# An antibody Fv against a TlpA family disulfide reductase

Let's begin with a tryptophan, the one just ahead of the Cys-Gly-Pro-Cys motif in our target, a TlpA family protein disulfide reductase from Cytophagales.

Here is the target: MTEKMKITAVGQLAPEIALPNPSGQIVKLSSLRGKYVLIDFWAKWCGPCRAENPNVVRAYNRFKSKGFEVFGVSLDRNKQEWMQAIQEDGLVWTQVSDLQYFNSQAARDYNIQAIPFSILLDKDGKIIAKNLRGAALERKLEEVLGK

And here is our starting Fv: VH: DVQLQESGPSLVKPSQTLSLTCSVTGDSISRDAWSWIRKFPGNRLEYMGYVDYLGGAEYNPSLKSRISITRDTSKNQYYLDLNSVTTEDTATYYCANWDLDYWGQGTLVTVSA VL: DIVLTQSPATLSVTPGNSVSLSCRASQSVLRFLHWYQQKSHESPRLLIKAASLRASGIPSRFSGSGSGTDFTLSINSVETEDFGMYFCQQGLDEPRTFGGGTKLEIK

The predicted pose of the binder on its target:
């Protein structure tokens, strides 16, 4: 395993993310400690991301009351397109972006080479799973949060 | 503004491959995902599939054994190939972005002997 | 595949009157339901996205409502340029699917 691939290895503490939300306020990933957090790297221009978004919405709606949160990190370059996609896909959770495509600080810190890419964190911010999609996301959430 | 234009033959014989080109201006095709849709006589629309920002493709399962969607980023074009066509493939073919908010004008392709 | 059933198939209306077009999904599509207009010899035009979000440039006489399985497109005070085909489209599940359409025509 290369040094860069170890950054997001299961068991590692996820690197801090501190980026602006659509209102321009800096939001930190660490502000969600105490909950299970899905970090979701996505973008308006990413067809496979957009196709997965409904599954994340379903999981969020089912598990938010059980201590689940989503922390969306967008690799968009255009704020209007980013905000429009949030509204269109119903992504009502925390959303942040520095609008830098793959040059995003978070994408660099997490060594993101392609999206969609997601990381599930436990309550202490440790990585417990990666790239859960479709039914696999809800099954993992059932395992850690109960049905 | 993004513009899409379909091109290709208007008549194709049964058993041949239907091949269409979508030319895109106003944006780089490497920065989005791009779709093909067709409209049959009788106003039935069918989503055929898309090619993503990495050149990977996803297809409607009803077409998966016959369809290929590819792209050429140097020409800013993407393509539809539909193999083994029958008269039931006669339709107006549209290219569009993934969100289906930018559409080409459509091209009628008739499949007949 | 999620089947979208549009009703009525044809709707005749005198300009100035208001109409509602129905789209029913075979299973819940949440809010991932979109409306398109297609006039003769034109490509489809997005009217409403995500059940209720008017697309850019769409007149306020068009509105959408609903969630889950039942959706409505409303046109207040129909104008002569509104006649044509209307399609709903779901974006929840692959493959994305369209309804069979409603033809809006002059009475």
């Amino acid at each position: 395993m290369t040094e860069k691939m170890k950054i997001t290895a299961v068991g590692q503490l996820a690197p801090e993310i501190a980026l602006p939300n659509p209102s321009g306020q800096i939001v930190k990933l660490s502000s969600l400690r105490g909950k299970y957090v899905l970090i979701d790297f996505w973008a308006k221009w990413c067809g496979p991301c957009r196709a997965e978004n409904p599954n994340v919405v379903r999981a969020y709606n089912r598990f938010k009351s059980k201590g689940f949160e989503v922390f969306g990190v967008s690799l968009d370059r255009n704020k209007q397109e980013w905000m429009q996609a949030i509204q269109e896909d119903g992504l009502v959770w925390t959303q942040v972006s520095d609008l830098q495509y793959f040059n995003s600080q978070a994408a660099r810190d997490y060594n993101i080479q392609a999206i969609p890419f997601s990381i599930l964190l436990d309550k202490d911010g440790k990585i417990i799973a990666k790239n859960l999609r479709g039914a696999a996301l809800e099954r993992k959430l059932e395992e850690v949060l109960g049905k | 503004d993004v513009q899409l234009q379909e091109s290709g033959p208007s008549l194709v014989k049964p058993s041949q491959t239907l091949s269409l080109t979508c030319s895109v201006t106003g944006d780089s095709i490497s920065r989005d995902a791009w779709s093909w849709i067709r409209k049959f006589p009788g106003n039935r629309l069918e989503y055929m599939g898309y090619v993503d920002y990495l050149g990977g493709a996803e297809y409607n399962p009803s077409l998966k054994s016959r369809i290929s969607i590819t792209r050429d980023t140097s020409k800013n074009q993407y393509y539809l190939d539909l193999n083994s066509v029958t008269t039931e493939d006669t339709a107006t073919y549209y290219c569009a972005n993934w969100d289906l908010d930018y559409w080409g004008q459509g091209t009628l392709v008739t499949v007949s002997a | 595949d999620i089947v979208l059933t549009q009703s009525p198939a044809t709707l005749s209306v005198t300009p100035g009157n208001s109409v509602s077009l129905s789209c029913r999904a075979s299973q819940s599509v949440l809010r991932f339901l979109h409306w398109y207009q297609q006039k003769s010899h034109e490509s489809p035009r997005l009217l409403i996205k995500a059940a209720s979000l008017r697309a850019s440039g769409i007149p306020s006489r068009f509105s959408g409502s609903g969630s889950g399985t039942d959706f409505t497109l409303s046109i207040n005070s129909v104008e002569t340029e509104d006649f044509g085909m209307y399609f709903c489209q779901q974006g929840l599940d692959e493959p994305r699917t369209f309804g069979g359409g409603t033809k809006l025509e002059i009475k």

Every structure and binding effect here is computed, not measured. Numbering runs sequentially along each chain; binder residues carry VH or VL, and all others are the target's.

That tryptophan is Trp45. At the outset, the heavy chain covers it and its neighbours from Lys44 to Ala51, while the light chain meets the helical residues Pro54, Gln87, Glu88 and Asp89. Each step makes one or two swaps in the best design so far, which we call the reference.

Step 1. In terms of binding the target, VH D32W with VH D99Y presumably makes the binder far inferior to the reference. VH Asp32, in CDR-H1, forms a salt bridge with Lys44, and VH Asp99, in CDR-H3, bridges to Lys44 and Arg50. The aromatic variant has no reliable pose, plausibly because it trades complementary charge for bulk.

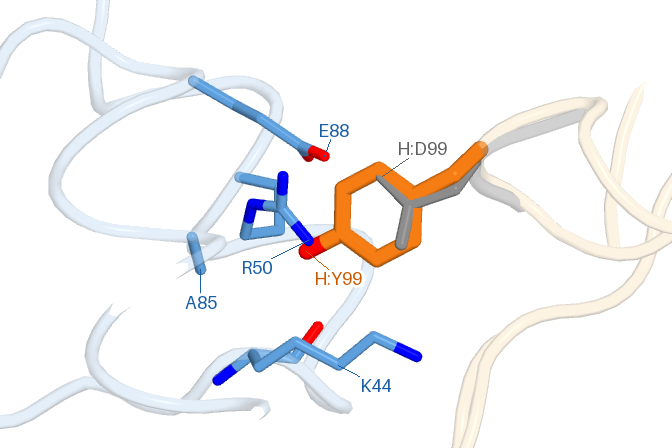
VH D99Y overlaid on the earlier pose near Lys44, Arg50 and Glu88, with the old side chain gray, the new one orange and target residues blue. Here and below, any dashes link polar atoms that lie close in one sampled model; only those that persist from model to model count as bonds in the text.

Step 2. VH Y50G, in CDR-H2, is expected to lower affinity for the target. The tyrosine rests against Gly47, and with glycine the binder's placement becomes uncertain. Removing the ring may leave a gap or loosen the loop.

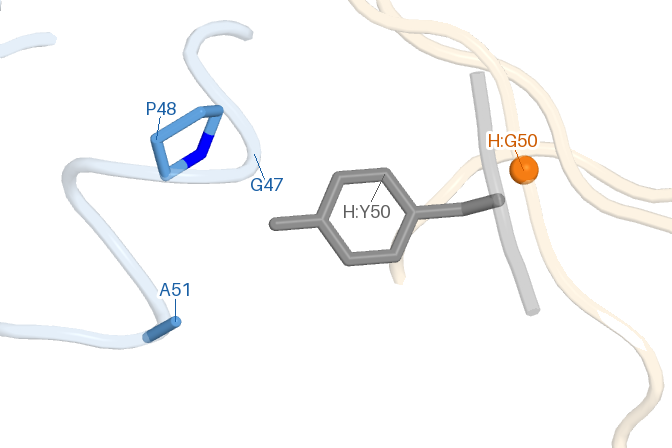
VH Y50G beside Gly47, Pro48 and Ala51.

Step 3. For VH D52V, the predicted change in binding is a large decrease. This CDR-H2 aspartate lies against Pro48 without a salt bridge to the target. The variant cannot be placed with confidence, so we can only infer that a branched, nonpolar side chain suits the spot poorly.

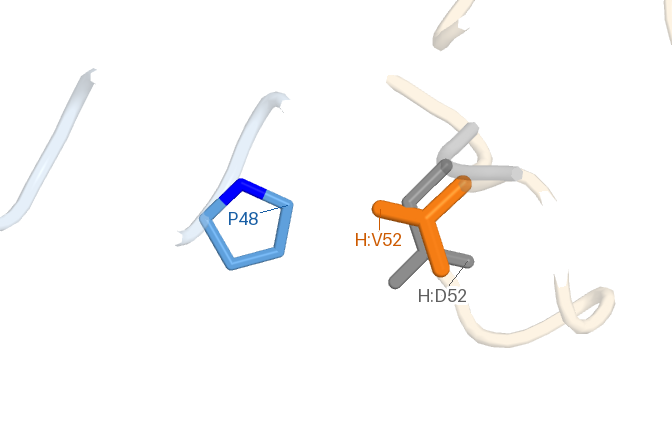
VH D52V next to Pro48.

Step 4. VH R31L with VH A33G, both in CDR-H1, presumably makes a weaker binder than the reference. VH Arg31 presses against the like-charged Arg77, and VH Ala33 grazes Trp45 and Gly47. No dependable pose emerges; perhaps lost packing or glycine's flexibility outweighs any relief from repulsion.

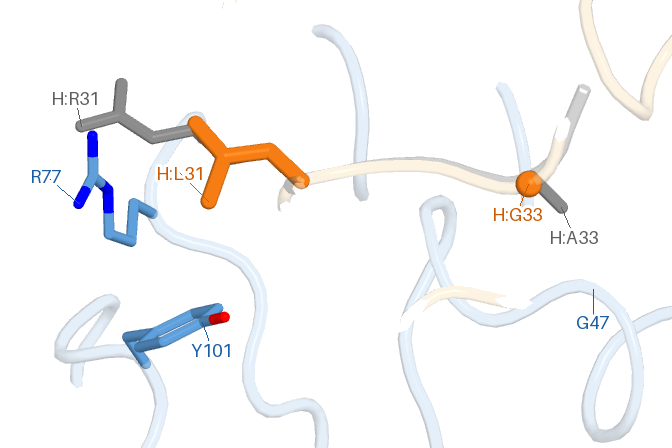
VH R31L and VH A33G with Gly47, Arg77 and Tyr101.

Step 5. VH A33S is expected to raise affinity greatly. Where alanine only brushes the target, serine makes a hydrogen bond to the backbone of Gly47, although VH Tyr50 loses its packing there. Glycine leaves its backbone accessible, and a small hydroxyl seems well suited to reach it. This design becomes the reference.

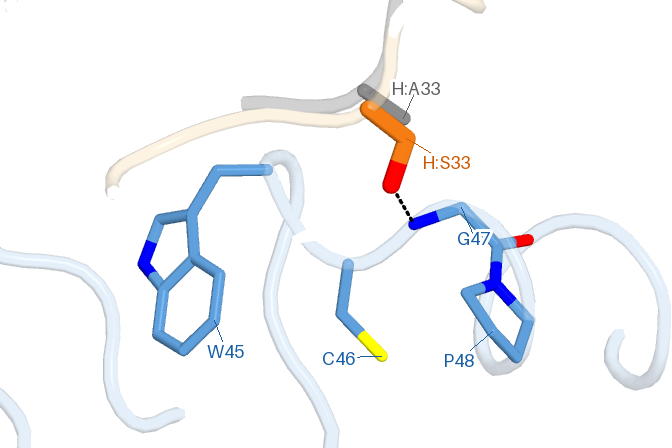
VH A33S alongside Trp45, Cys46, Gly47 and Pro48.

Step 6. For VH Y53R with VL F32I, the forecast is a steep fall in binding. VH Tyr53, in CDR-H2, nestles against Trp45, Cys46, Phe102 and Ile115 and hydrogen-bonds to the Ile115 backbone. VL Phe32, in CDR-L1, covers Pro54 and Asp89. The new pose is unresolved; a charge in a hydrophobic patch, the lost light-chain ring, or both could be responsible.

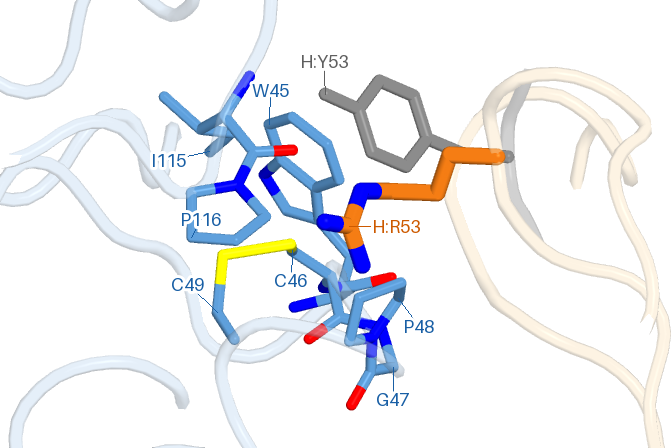
VH Y53R overlaid on the earlier pose near Trp45, Cys46 and Ile115.

Step 7. VH D99E presumably leaves the binder inferior to the reference. Glutamate keeps the salt bridges to Lys44 and Arg50 and, like aspartate, sits near the negative Glu88. The contacts don't explain the loss, though the longer side chain may fit less comfortably.

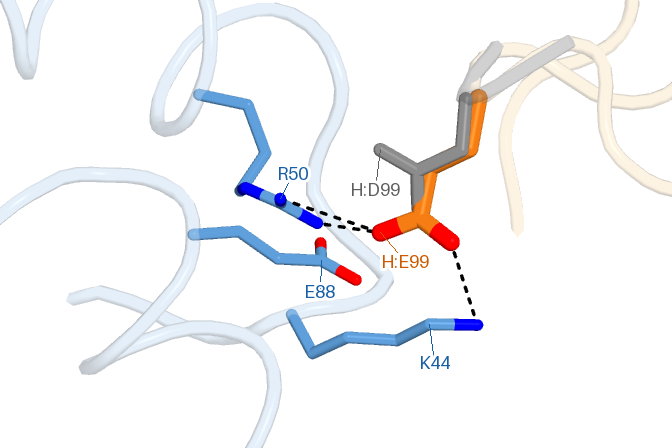
VH D99E among Lys44, Arg50 and Glu88.

Step 8. VH Y53I with VL K49L is expected to lower affinity sharply. We give up the tyrosine ring beside Trp45, along with the salt bridge from the framework residue VL Lys49 to Glu88, which leucine cannot make. No convincing pose remains, and we can't divide the blame.

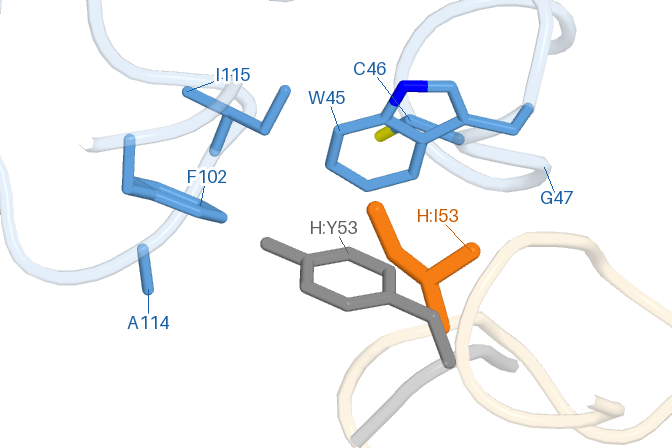
VH Y53I superimposed on the earlier pose near Trp45, Phe102 and Ile115.

Step 9. For VH I29V with VL L92F, the computed change in binding is a large increase. Neither residue at VH 29, in CDR-H1, touches the target steadily, while both residues at VL 92, in CDR-L3, lie against Pro54. Aromatic rings often stack well on proline, but the valine could also help by adjusting its loop. Both swaps enter the new reference.

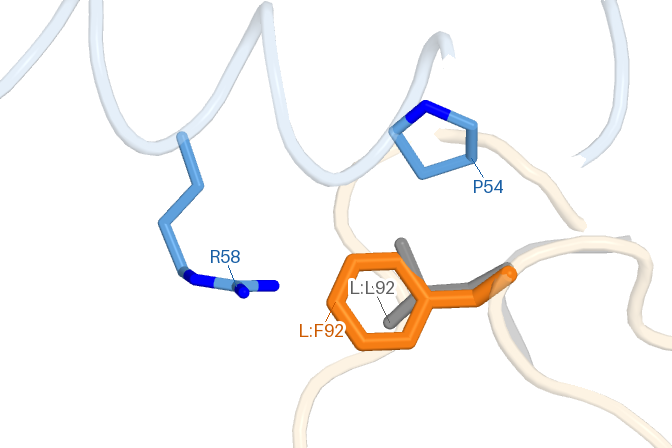
VL L92F with Pro54 and Arg58.

Step 10. As a binder, the VH S33R variant is presumably far poorer than the reference. The hydroxyl that bonds to Gly47 is gone, and no trustworthy pose is found. Arginine is probably too large for a position so near the target's backbone.

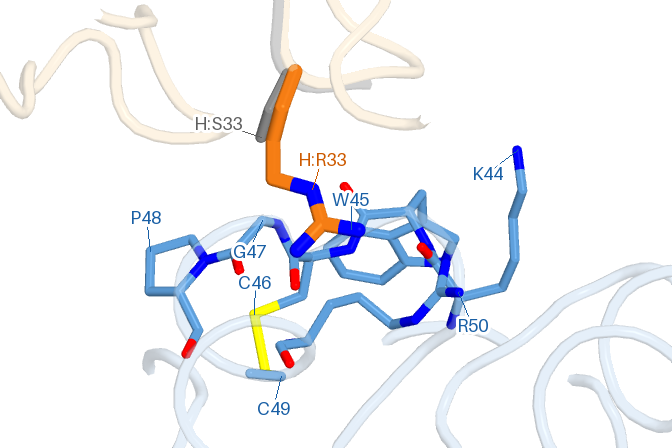
VH S33R laid onto the earlier pose beside the stretch from Lys44 to Arg50.

Step 11. VH D32L with VH S33Y is expected to cut affinity severely. In the reference, VH Asp32 pairs with Lys44 and leans on Trp45, while VH Ser33 bonds to Gly47. The variant's placement is uncertain, as we might expect when bulkier side chains replace short polar ones at close quarters.

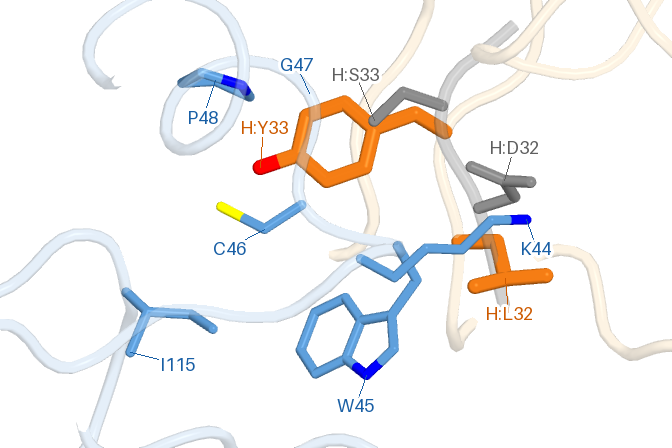
VH S33Y and VH D32L near Lys44, Trp45 and Gly47.

Step 12. For VH S33A with VH D52N, the prediction is essentially no change in binding. Alanine loses the Gly47 hydrogen bond and just skims Trp45 and Gly47, while asparagine keeps the contact with Pro48. After step 5, these contacts don't account for a tie. Asparagine may compensate, or serine may matter less in this background. We keep the reference.

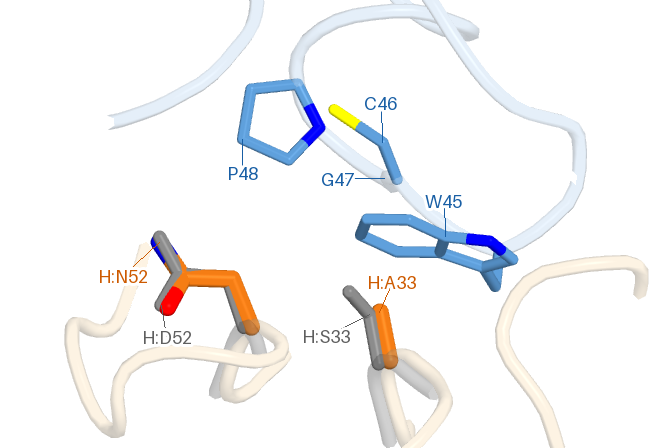
VH S33A and VH D52N with Trp45, Gly47 and Pro48.

Step 13. VH S33I with VL K49Y presumably makes binding much weaker than in the reference. Isoleucine lacks the hydroxyl that reaches Gly47, and tyrosine lacks the charge that pairs with Glu88. Either loss could matter, and there is no firm pose to inspect.

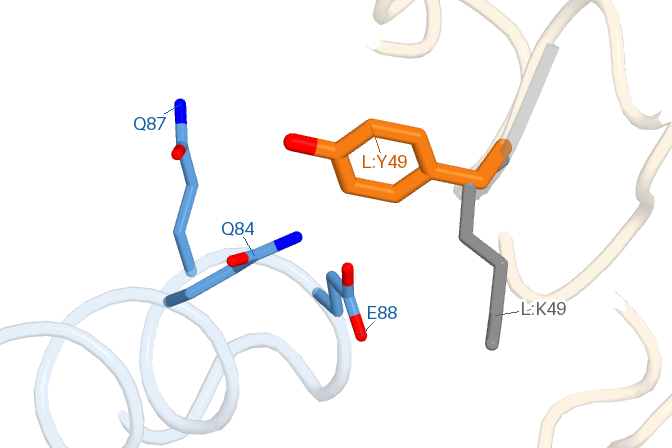
VL K49Y overlaid on the earlier pose near Gln84, Gln87 and Glu88.

Step 14. VH S33I with VL F92E is expected to lower affinity a great deal. Again we lose the hydroxyl at Gly47, and now the ring on Pro54 gives way to a carboxylate, probably a poor partner for proline. This complex, too, cannot be modelled reliably.

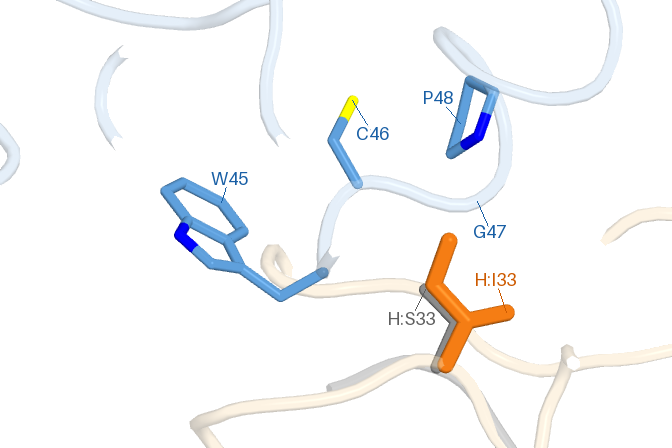
VH S33I superimposed on the earlier pose beside Trp45, Cys46, Gly47 and Pro48.

Step 15. For VH W98S with VL L53A, the modelled effect on binding is a large drop. VH Trp98, in CDR-H3, spans Gly47, Arg50 and Ala51, and VL Leu53, in CDR-L2, rests on Gln87 and Glu88. Shrinking both leaves the pose in doubt, likely because so much packing surface disappears.

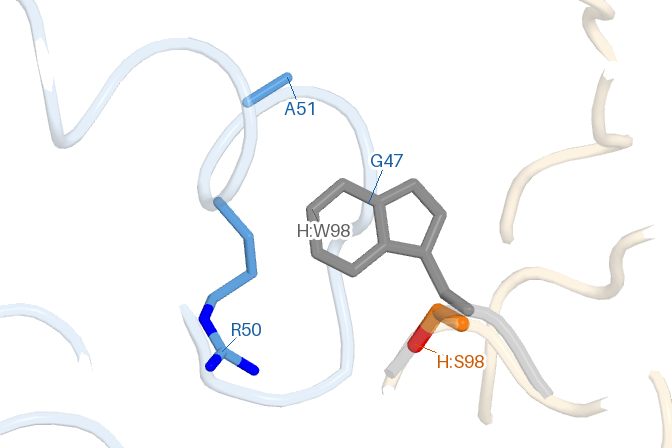
VH W98S laid onto the earlier pose with Gly47, Arg50 and Ala51.

Step 16. In terms of binding, VH Y53A with VL F32Y presumably puts the design on par with the reference. Of the tyrosine's contacts, VH Ala53 keeps only Trp45. VL Tyr32 retains Pro54 and Asp89 and adds a hydrogen bond to the Asp89 backbone. Elsewhere, VH Ser33 gains a bond to the Trp45 backbone and VH Leu54 meets Ala114, while VH Asp32 loses its packing on Trp45. Gains and losses appear to cancel, and the reference stays.

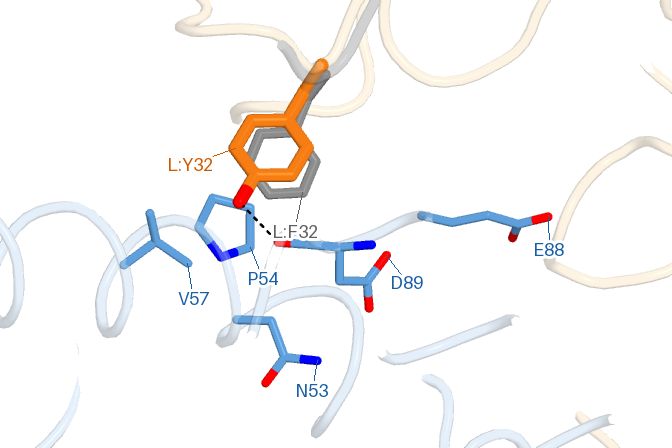
VL F32Y among Pro54, Val57, Glu88 and Asp89.

Step 17. VH W98Y with VL G91V is expected to reduce affinity drastically. The tyrosine still contacts Gly47 and Arg50, even bonding to the Gly47 backbone, but loses Ala51. In CDR-L3, valine grazes Pro54 just as glycine does. These contacts hardly explain so large a fall; the smaller ring or strain from replacing glycine may contribute.

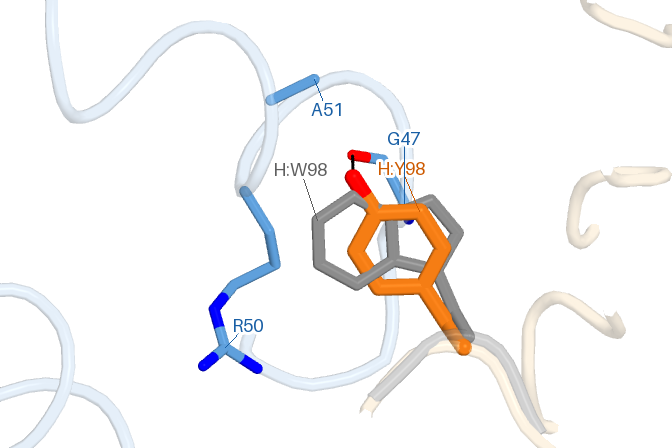
VH W98Y beside Gly47, Arg50 and Ala51.

Our best design, then, comes from step 9. It carries VH I29V, VH A33S and VL L92F, has a confidently modelled interface, and is predicted to bind far better than the start.

Here is its sequence: VH: DVQLQESGPSLVKPSQTLSLTCSVTGDSVSRDSWSWIRKFPGNRLEYMGYVDYLGGAEYNPSLKSRISITRDTSKNQYYLDLNSVTTEDTATYYCANWDLDYWGQGTLVTVSA VL: DIVLTQSPATLSVTPGNSVSLSCRASQSVLRFLHWYQQKSHESPRLLIKAASLRASGIPSRFSGSGSGTDFTLSINSVETEDFGMYFCQQGFDEPRTFGGGTKLEIK

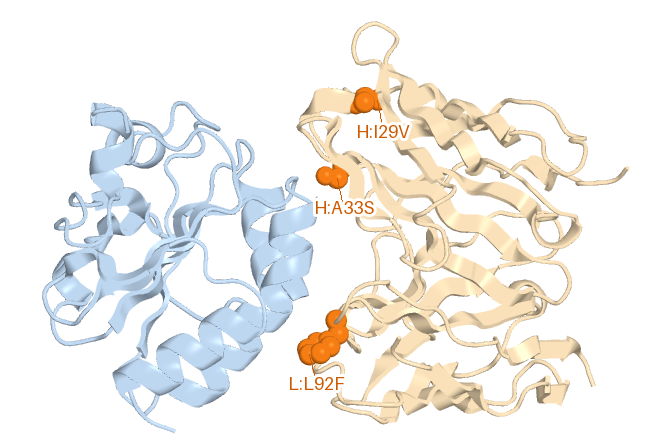
The whole final complex, with the target pale blue, the binder pale orange and the side chains that differ from the start as orange spheres.

So what does this target want? Most clearly, the predictions favor a small hydrogen-bonding side chain at VH 33, serine, facing the Gly47 backbone. They also favor aromatic rings at VL 32 and VL 92 around Pro54, although VL Phe92 shares its credit with VH Val29. Near Lys44 and Arg50, they favor keeping VH Asp32 and VH Asp99, with aspartate preferred to glutamate at VH 99.

They support retaining VH Tyr50, which finishes against Pro48, and, on the evidence of paired swaps only, VH Trp98 and VL Leu53 for packing and VL Lys49 opposite Glu88. VH Tyr53 fills the patch beside Trp45, yet alanine is tolerated there alongside VL F32Y. Likewise, VH 52 takes aspartate or, alongside VH S33A, asparagine. What the predictions discourage is bulk at VH 33, valine at VH 52, glycine at VH 50, and trading salt bridges for hydrophobic side chains.